# Mutating a minibinder against a Hint domain protein

The binder covered a largely nonpolar surface of short helices and strands, bordered by an acidic loop, on a Hedgehog/Intein (Hint) domain-containing protein from Roseobacteraceae. The 71-residue minibinder met it with an N-terminal loop and two helices. All structures and effects on binding reported here were computed, not measured.

Target: MKPNTVGRAGGQSPLSHPYSTPMDDIGFLSGTILLTQDGEMPVEFISAGDKIITRDAGFVKVQGVTRGLLTTRAISFAAGSLGDTRPDQDLILPAGQPVLIRDWRAKAMFGAPQAMVRADALLDGEFIRDLGEQEMELFQLRFDSSHILYAGGLELGAQTLAAEIRPAA

Starting binder: QEEFPRYGGVVVDASFSRRDRLIALLEAYEAMKKEAKGDSAESRREARQMERFINYLLEEFEEEEEEEKEQ

The two are predicted to dock like this:
């Protein structure tokens, strides 16, 4: 597995990201559709207090949203590349975005029916491709604990509040 | 590899070596080819995806071995 990039959760304005280093390669692009209590909603319209449908815990309240224009590696997922017609259209994720796999990859690589992996761990050079560094407007939803969201037609991990500190890569 | 936070009990097991993962992928590929289900468009797509992924990982693994020998 390739080394992780530096990044950290932060709570600054959408136009800058002065504190965050472990969070530079995580988040959802503007326009990404999330499944919420009120139906499908683009991520840019989600606010603290909204309830999001999670795979692991049902409805969960968003504690905060961080928005920023970030340059990070972009990983392209062709429609259906993760099995069961997932995603339902082509999707781009930052390299460090946790993705739930529950097709042949989980059993083959981890001996488990499902697993969470970084987007870039799934690269195959054809169906899941590294687009290189891209400038992207990313939204990061924060919660009291880690959850699995339905976003972009995939099951994607969302991390805890910034108080949960990881060692820098 | 990197350890992920807990996601409702779903955790990436970082104990598998890259070599063991590649061996397991090769075994899964052979099993898929033998299942007679390979006539569907979905089964053929999965087989191609497995093949591409295996080749991608083999190329990375070979590059790492060459780098180790040059150290």
């Amino acid at each position: 597995m390739k080394p992780n990039t530096v990044g950290r959760a932060g709570g600054q304005s959408p136009l800058s990201h002065p504190y965050s280093t472990p969070m530079d390669d995580i988040g959802f692009l503007s326009g990404t559709i999330l499944l919420t209590q009120d139906g499908e909603m683009p991520v840019e319209f989600i606010s603290a207090g909204d309830k999001i449908i999670t795979r692991d815990a049902g409805f969960v309240k968003v504690q905060g949203v961080t928005r920023g224009l970030l340059t990070t590696r972009a990983i392209s997922f062709a429609a259906g590349s993760l099995g069961d017609t997932r995603p339902d259209q082509d999707l781009i994720l930052p390299a460090g975005q946790p993705v739930l796999i529950r097709d042949w990859r989980a059993k083959a690589m981890f001996g488990a029916p499902q697993a969470m992996v970084r987007a870039d761990a799934l690269l195959d050079g054809e169906f899941i491709r590294d687009l290189g560094e891209q400038e992207m407007e990313l939204f990061q939803l924060r919660f009291d604990s880690s959850h699995i969201l339905y976003a972009g037609g995939l099951e994607l991990g969302a991390q805890t509040l910034a108080a949960e500190i990881r060692p820098a890569a | 590899q990197e350890e992920f936070p807990r996601y409702g009990g779903v955790v990436v097991d970082a104990s598998f070596s890259r070599r063991d993962r590649l061996i397991a992928l090769l075994e899964a590929y052979e099993a898929m080819k033998k299942e007679a289900k390979g006539d569907s468009a979905e089964s053929r797509r999965e087989a191609r995806q497995m093949e591409r992924f295996i080749n991608y990982l083999l190329e990375e693994f070979e590059e790492e071995e060459e780098e180790e020998k040059e150290q």

Mutations refer to the binder, and each mutant was made from, and compared with, the best design so far.

## The loop and helix contacts

In Y7F/R48L/Y56H, loop residue Tyr7 had lain against the target's Pro98, Met116 and His147 region, while on helix 2 Arg48 grazed target Phe127 and Tyr56 covered Leu123–Gly125. In a word, predicted binding was worse. Leu48 engaged Phe127, but Phe7 traded His147 for Gln159 and His56 lost Gly125, so the losses may have outweighed the gain.

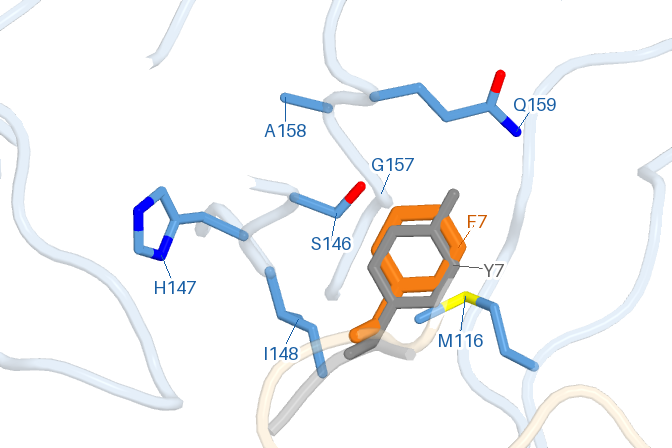
Y7F near target Met116, His147 and Gln159, with the old side chain gray, the new one orange and target residues blue. Only one of the repeated predictions is pictured each time, with dashes for its possible hydrogen bonds; only those that persist from model to model count as bonds in the text.

L25N/E46R replaced Leu25 of helix 1, which touched target Met109, and Glu46 of helix 2, which touched target Trp104. The computed call was weakened binding. The complex could not be placed reliably, perhaps because asparagine suited the nonpolar patch poorly or because of the charge reversal.

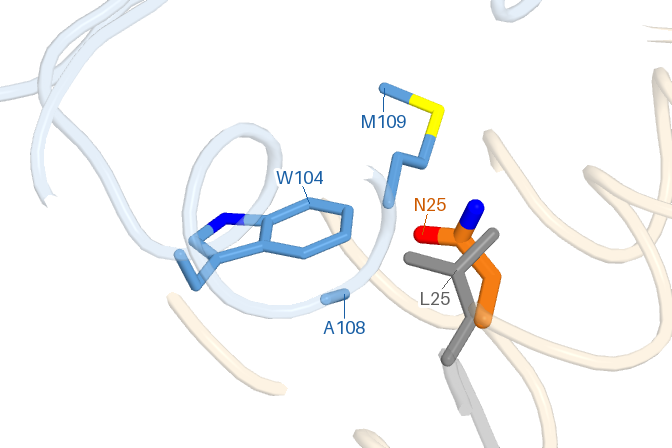
L25N beside target Trp104, Ala108 and Met109.

E3A/M50V changed Glu3, a loop residue without lasting contacts, and Met50, which reached from helix 2 to target Trp104. As modeled, it greatly impaired binding, and the pose became uncertain. Valine is shorter than methionine and less suited to helices, making M50V the likelier, though unisolated, cause.

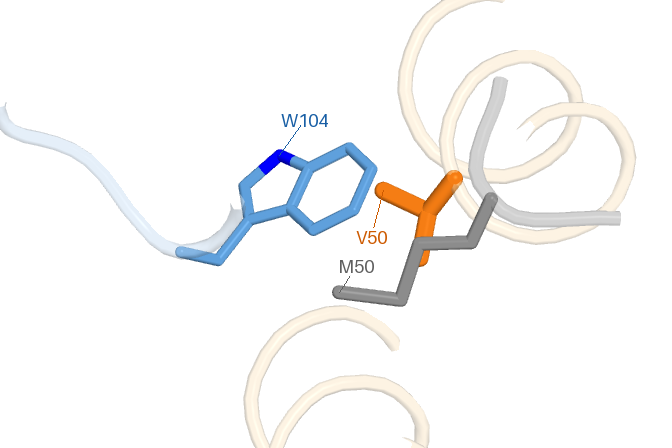
M50V beside target Trp104.

F4Y/R6L/Y56H altered the unengaged Phe4, Arg6 at the edge of target Ser146, and Tyr56 over Leu123–Gly125. Introducing it gave looser predicted binding. Tyr4 stayed free and Leu6 found target Tyr19, but His56 again lost Gly125, suggesting that the larger ring mattered.

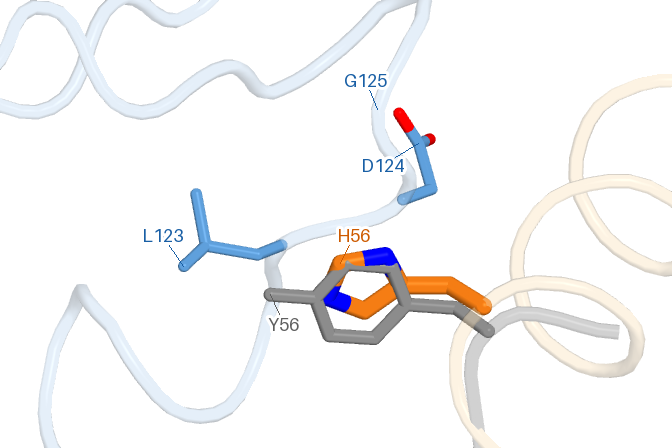
Y56H beside target Leu123, Asp124 and Gly125.

R21Q/L25V changed two helix 1 residues resting on target Met109. Binding was expected to be neither stronger nor weaker. Both kept that contact, Val25 added target Trp104, and binder Gln49 hydrogen-bonded to Trp104. Position 21 apparently did not need a charge, and a smaller hydrophobe sufficed at 25.

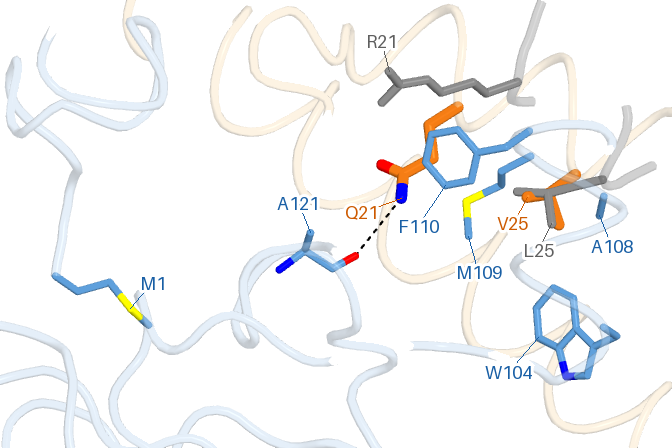
L25V and R21Q near target Trp104, Met109 and Phe110.

R18F/R21F placed aromatics on helix 1, where Arg18 had no stable partner and Arg21 touched target Met109. Its predicted binding was judged worse. No dependable pose emerged, so contacts could not explain the result.

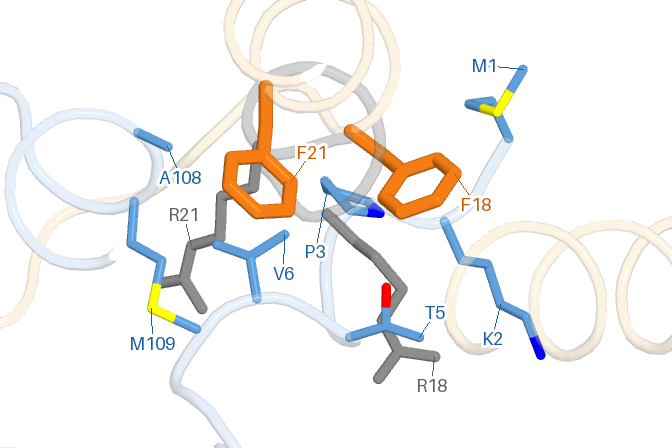
R21F and R18F near target Ala108, Met109 and the target's N-terminal residues.

F4L/R52A replaced the free Phe4 and helix 2's Arg52, which contacted target Asp124 and Phe127 and formed a salt bridge with Glu126. The predicted effect was essentially neutral. Leu4 remained unengaged and Ala52 still met Asp124 and Phe127, suggesting that the salt bridge contributed little.

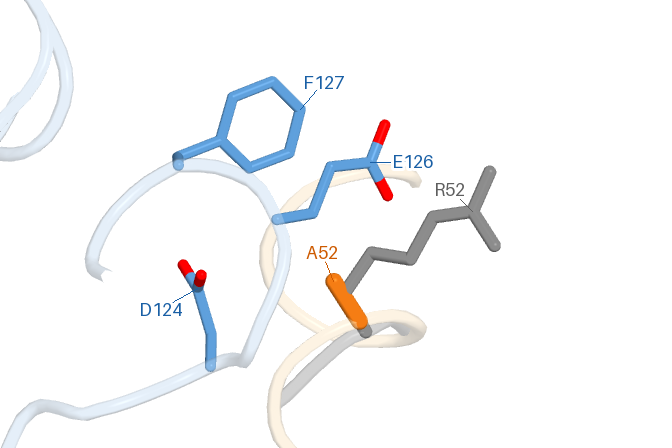
R52A beside target Asp124, Glu126 and Phe127.

E2W/R21W/L25E changed the noncontacting Glu2 together with Arg21 and Leu25, both against target Met109. The computed verdict was weakened binding, and the pose was unresolved. A carboxylate on the nonpolar patch or a bulky ring at 21 could have been responsible.

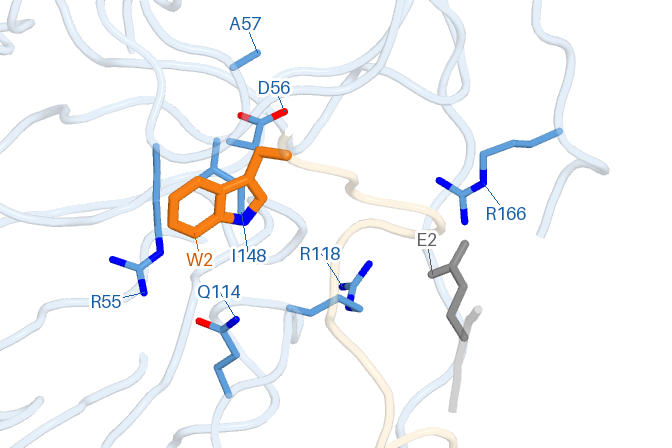
E2W laid onto the earlier design's pose, near target Arg55, Asp56 and Arg118.

## The Met116 strand and the Trp104 patch

V12L/D13M/A24G changed Val12, which touched target Met116, and Asp13 and Ala24, which only brushed target Phe110 and Ala108, respectively. In the model, it appeared to enhance binding. Leu12 extended to Val117, while Met13 lay against Phe110 and Val117 and formed a backbone hydrogen bond with Met116. Gly24 remained peripheral. Longer nonpolar side chains probably seated the loop better along the strand, although no mutation was tested alone. All three were carried forward.

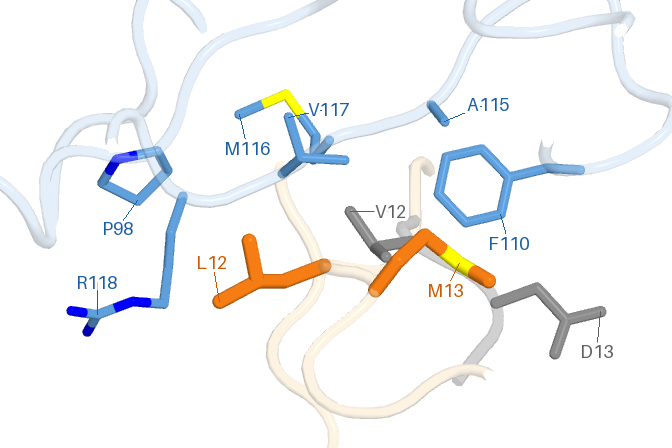
D13M and V12L near target Phe110, Met116 and Val117, with the old binder laid onto the new pose.

In V11K/F53L/Y56H, Val11 had skimmed target Met116, Tyr56 covered Leu123–Gly125, and Phe53 on helix 2 spanned target Trp104, Arg105, Met109 and Leu122–Asp124. These substitutions loosened predicted binding. Lys11 stayed marginal, Leu53 kept only Trp104, Met109 and Asp124, and His56 only Asp124. Shrinking both rings together may have left Leu123 uncovered.

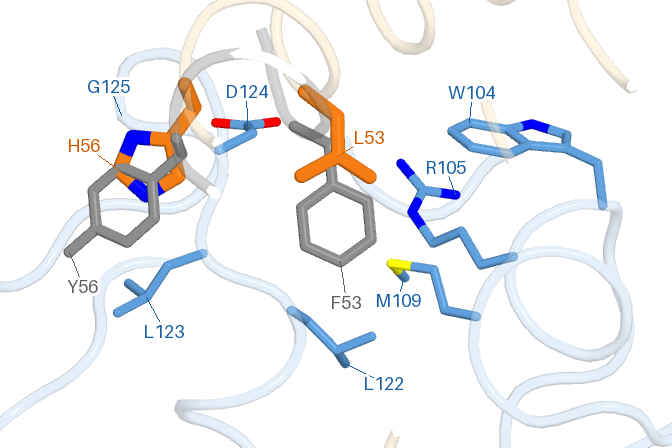
F53L and Y56H near target Trp104, Met109 and Leu122–Gly125.

L25V/A28F/F53Q replaced Leu25 and Phe53, which shared target Trp104 and Met109, and Ala28, which grazed Ala108. The likely effect was little change in predicted binding. Val25 kept its partners, Phe28 reached Trp104, Lys107 and Ala108, and Gln53 hydrogen-bonded to the Leu123 backbone. Binder Tyr7 and Val10 lost contacts, possibly offsetting these gains.

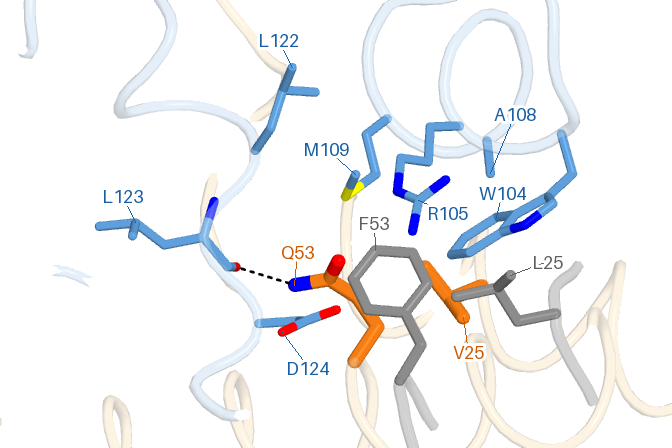
F53Q and L25V near target Trp104, Met109 and Leu123.

## The acidic loop and Phe127

R6Y/R52Y replaced Arg6, near target Ser146, and Arg52, which touched Asp124 and paired with Glu126. The mutant's computed binding was judged worse. Tyr6 made a backbone hydrogen bond to Ser146 and Tyr52 met Glu126 and Phe127, but binder Arg48 lost its own Glu126 salt bridge and its Phe127 contact. Since alanine had been tolerated at 52, the ring's bulk may have displaced this neighbor.

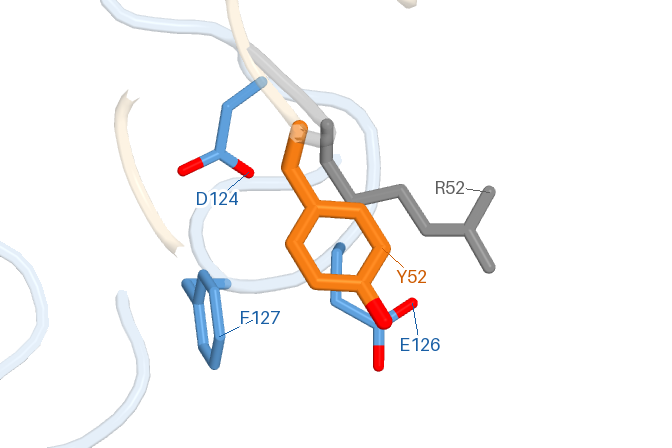
R52Y beside target Asp124, Glu126 and Phe127.

V11I/R45K conservatively changed Val11, at the margin of target Met116, and Arg45 of helix 2, loosely against target Gly80 and Phe127. In short, the prediction was worse. Ile11 remained marginal, Lys45 brushed only Gly80, and binder Arg52 left Asp124. These small shifts offered no clear explanation.

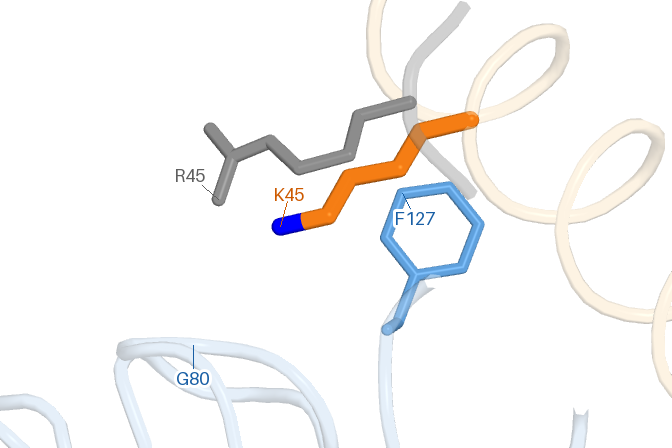
R45K near target Gly80 and Phe127.

R52A/F53Q removed Arg52's salt bridge with target Glu126 and Phe53's ring from the Trp104–Met109 patch. The computed call was improved binding. Ala52 fitted against Asp124, Glu126 and Phe127, and Gln53 retained Trp104, Met109 and Asp124. Elsewhere, binder Met13 gained Ala112 and Ala115 and Ser15 gained Phe110, although Val10 lost Leu100 and Ala115. Both mutations had appeared in neutral mutants, so the benefit may have depended on their combination letting the binder settle differently. Both were retained.

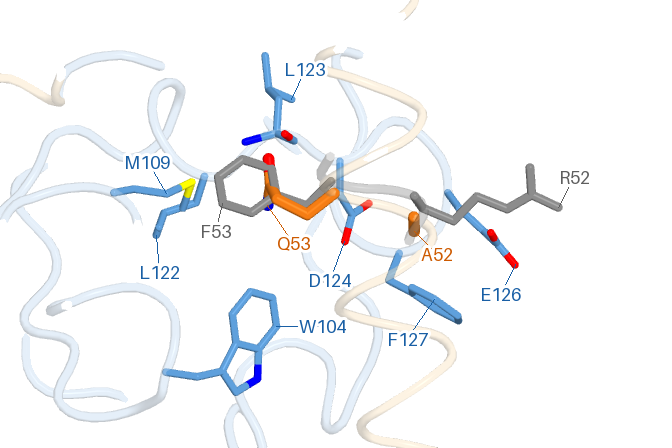
F53Q and R52A near target Trp104, Met109, Asp124 and Phe127.

A52E/Q53V then changed Ala52, against the target's acidic loop, and Gln53, against Trp104, Met109 and Asp124. The modeled result was severely impaired binding. Glu52 brought a negative charge close to Asp124, Val53 held only Met109, and binder Phe16 lost its backbone hydrogen bond to Met109. Repulsion and insufficient reach probably both contributed.

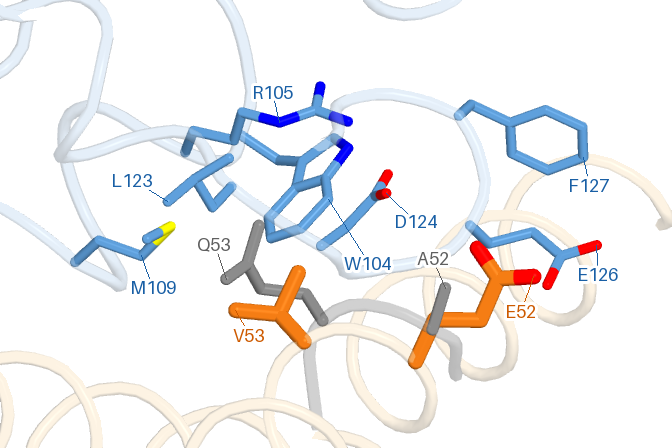
Q53V and A52E near target Trp104, Met109, Asp124 and Glu126.

## The binder loop at Leu100 and Met109

V10I/F16L changed Val10, now touching only target Met116, and Phe16, which covered Ala108–Gly111 and bonded to the Met109 backbone. With these mutations, predicted binding tightened. Ile10 reached Leu100 and Ile148 as well, while Leu16 gave up Ala108 but preserved the hydrogen bond. Isoleucine's extra carbon plausibly filled the nonpolar space better, though the two effects were not separated. Both mutations were kept.

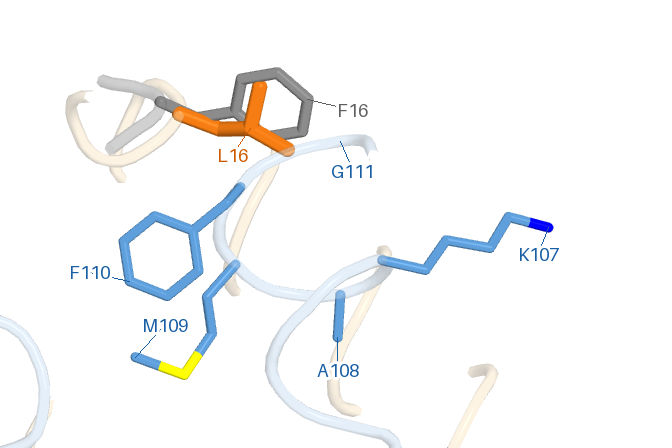
F16L beside target Lys107–Gly111.

L16P/A28F replaced Leu16, which lay along target Met109–Gly111, and Ala28, just within reach of Trp104 and Ala108. Binding was expected to become weaker. Phe28 engaged Trp104 and Ala108, but Pro16 retained only Phe110 and lost the hydrogen bond to Met109. Proline lacks a backbone NH and constrains the loop, and A28F had featured in a neutral mutant, so L16P was the more likely cause.

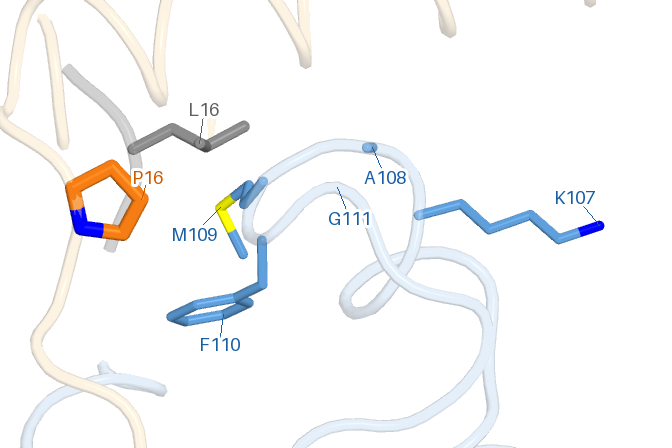
L16P beside target Lys107–Gly111.

## The resulting interface

The best design combined V10I, V12L, D13M, F16L, A24G, R52A and F53Q. Its predicted binding was far better than that of the starting binder, and its interface was modeled with confidence.

Best design: QEEFPRYGGIVLMASLSRRDRLIGLLEAYEAMKKEAKGDSAESRREARQMEAQINYLLEEFEEEEEEEKEQ

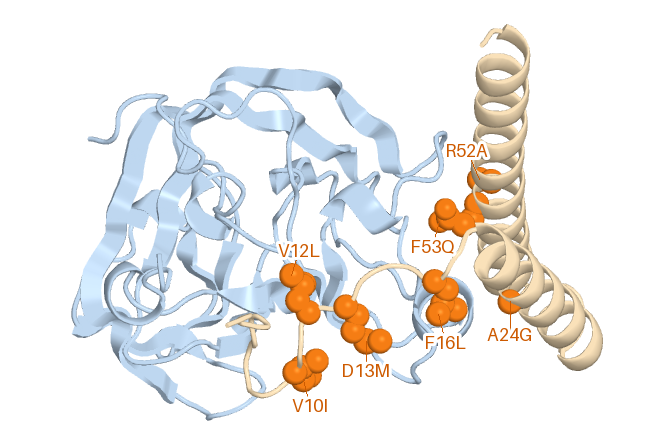
The final complex, with the target pale blue, the binder pale orange and side chains that differ from the start as orange spheres.

The predictions favored a hydrophobic binder loop, with Tyr7, Ile10, Leu12 and Met13 covering the target's Pro98, Leu100, Phe110, Met116, Val117 and Ile148. Backbone hydrogen bonds from binder positions 13 and 16 to target Met116 and Met109 anchored it, arguing for leucine and against proline at 16.

On the target's Trp104–Met109 patch, they favored an aliphatic residue at binder position 25, methionine at 50, glutamine at 53 and a flexible polar side chain at 21. Along the target's Leu123–Phe127 stretch, they favored alanine at 52 and tyrosine at 56.

Because mutations were always tested in groups, the cautions remained inferences. The predictions disfavored mutants with polar or charged residues at 25, aromatics at 21 or 52, valine at 50 or 53, histidine at 56, or a negative charge facing target Asp124.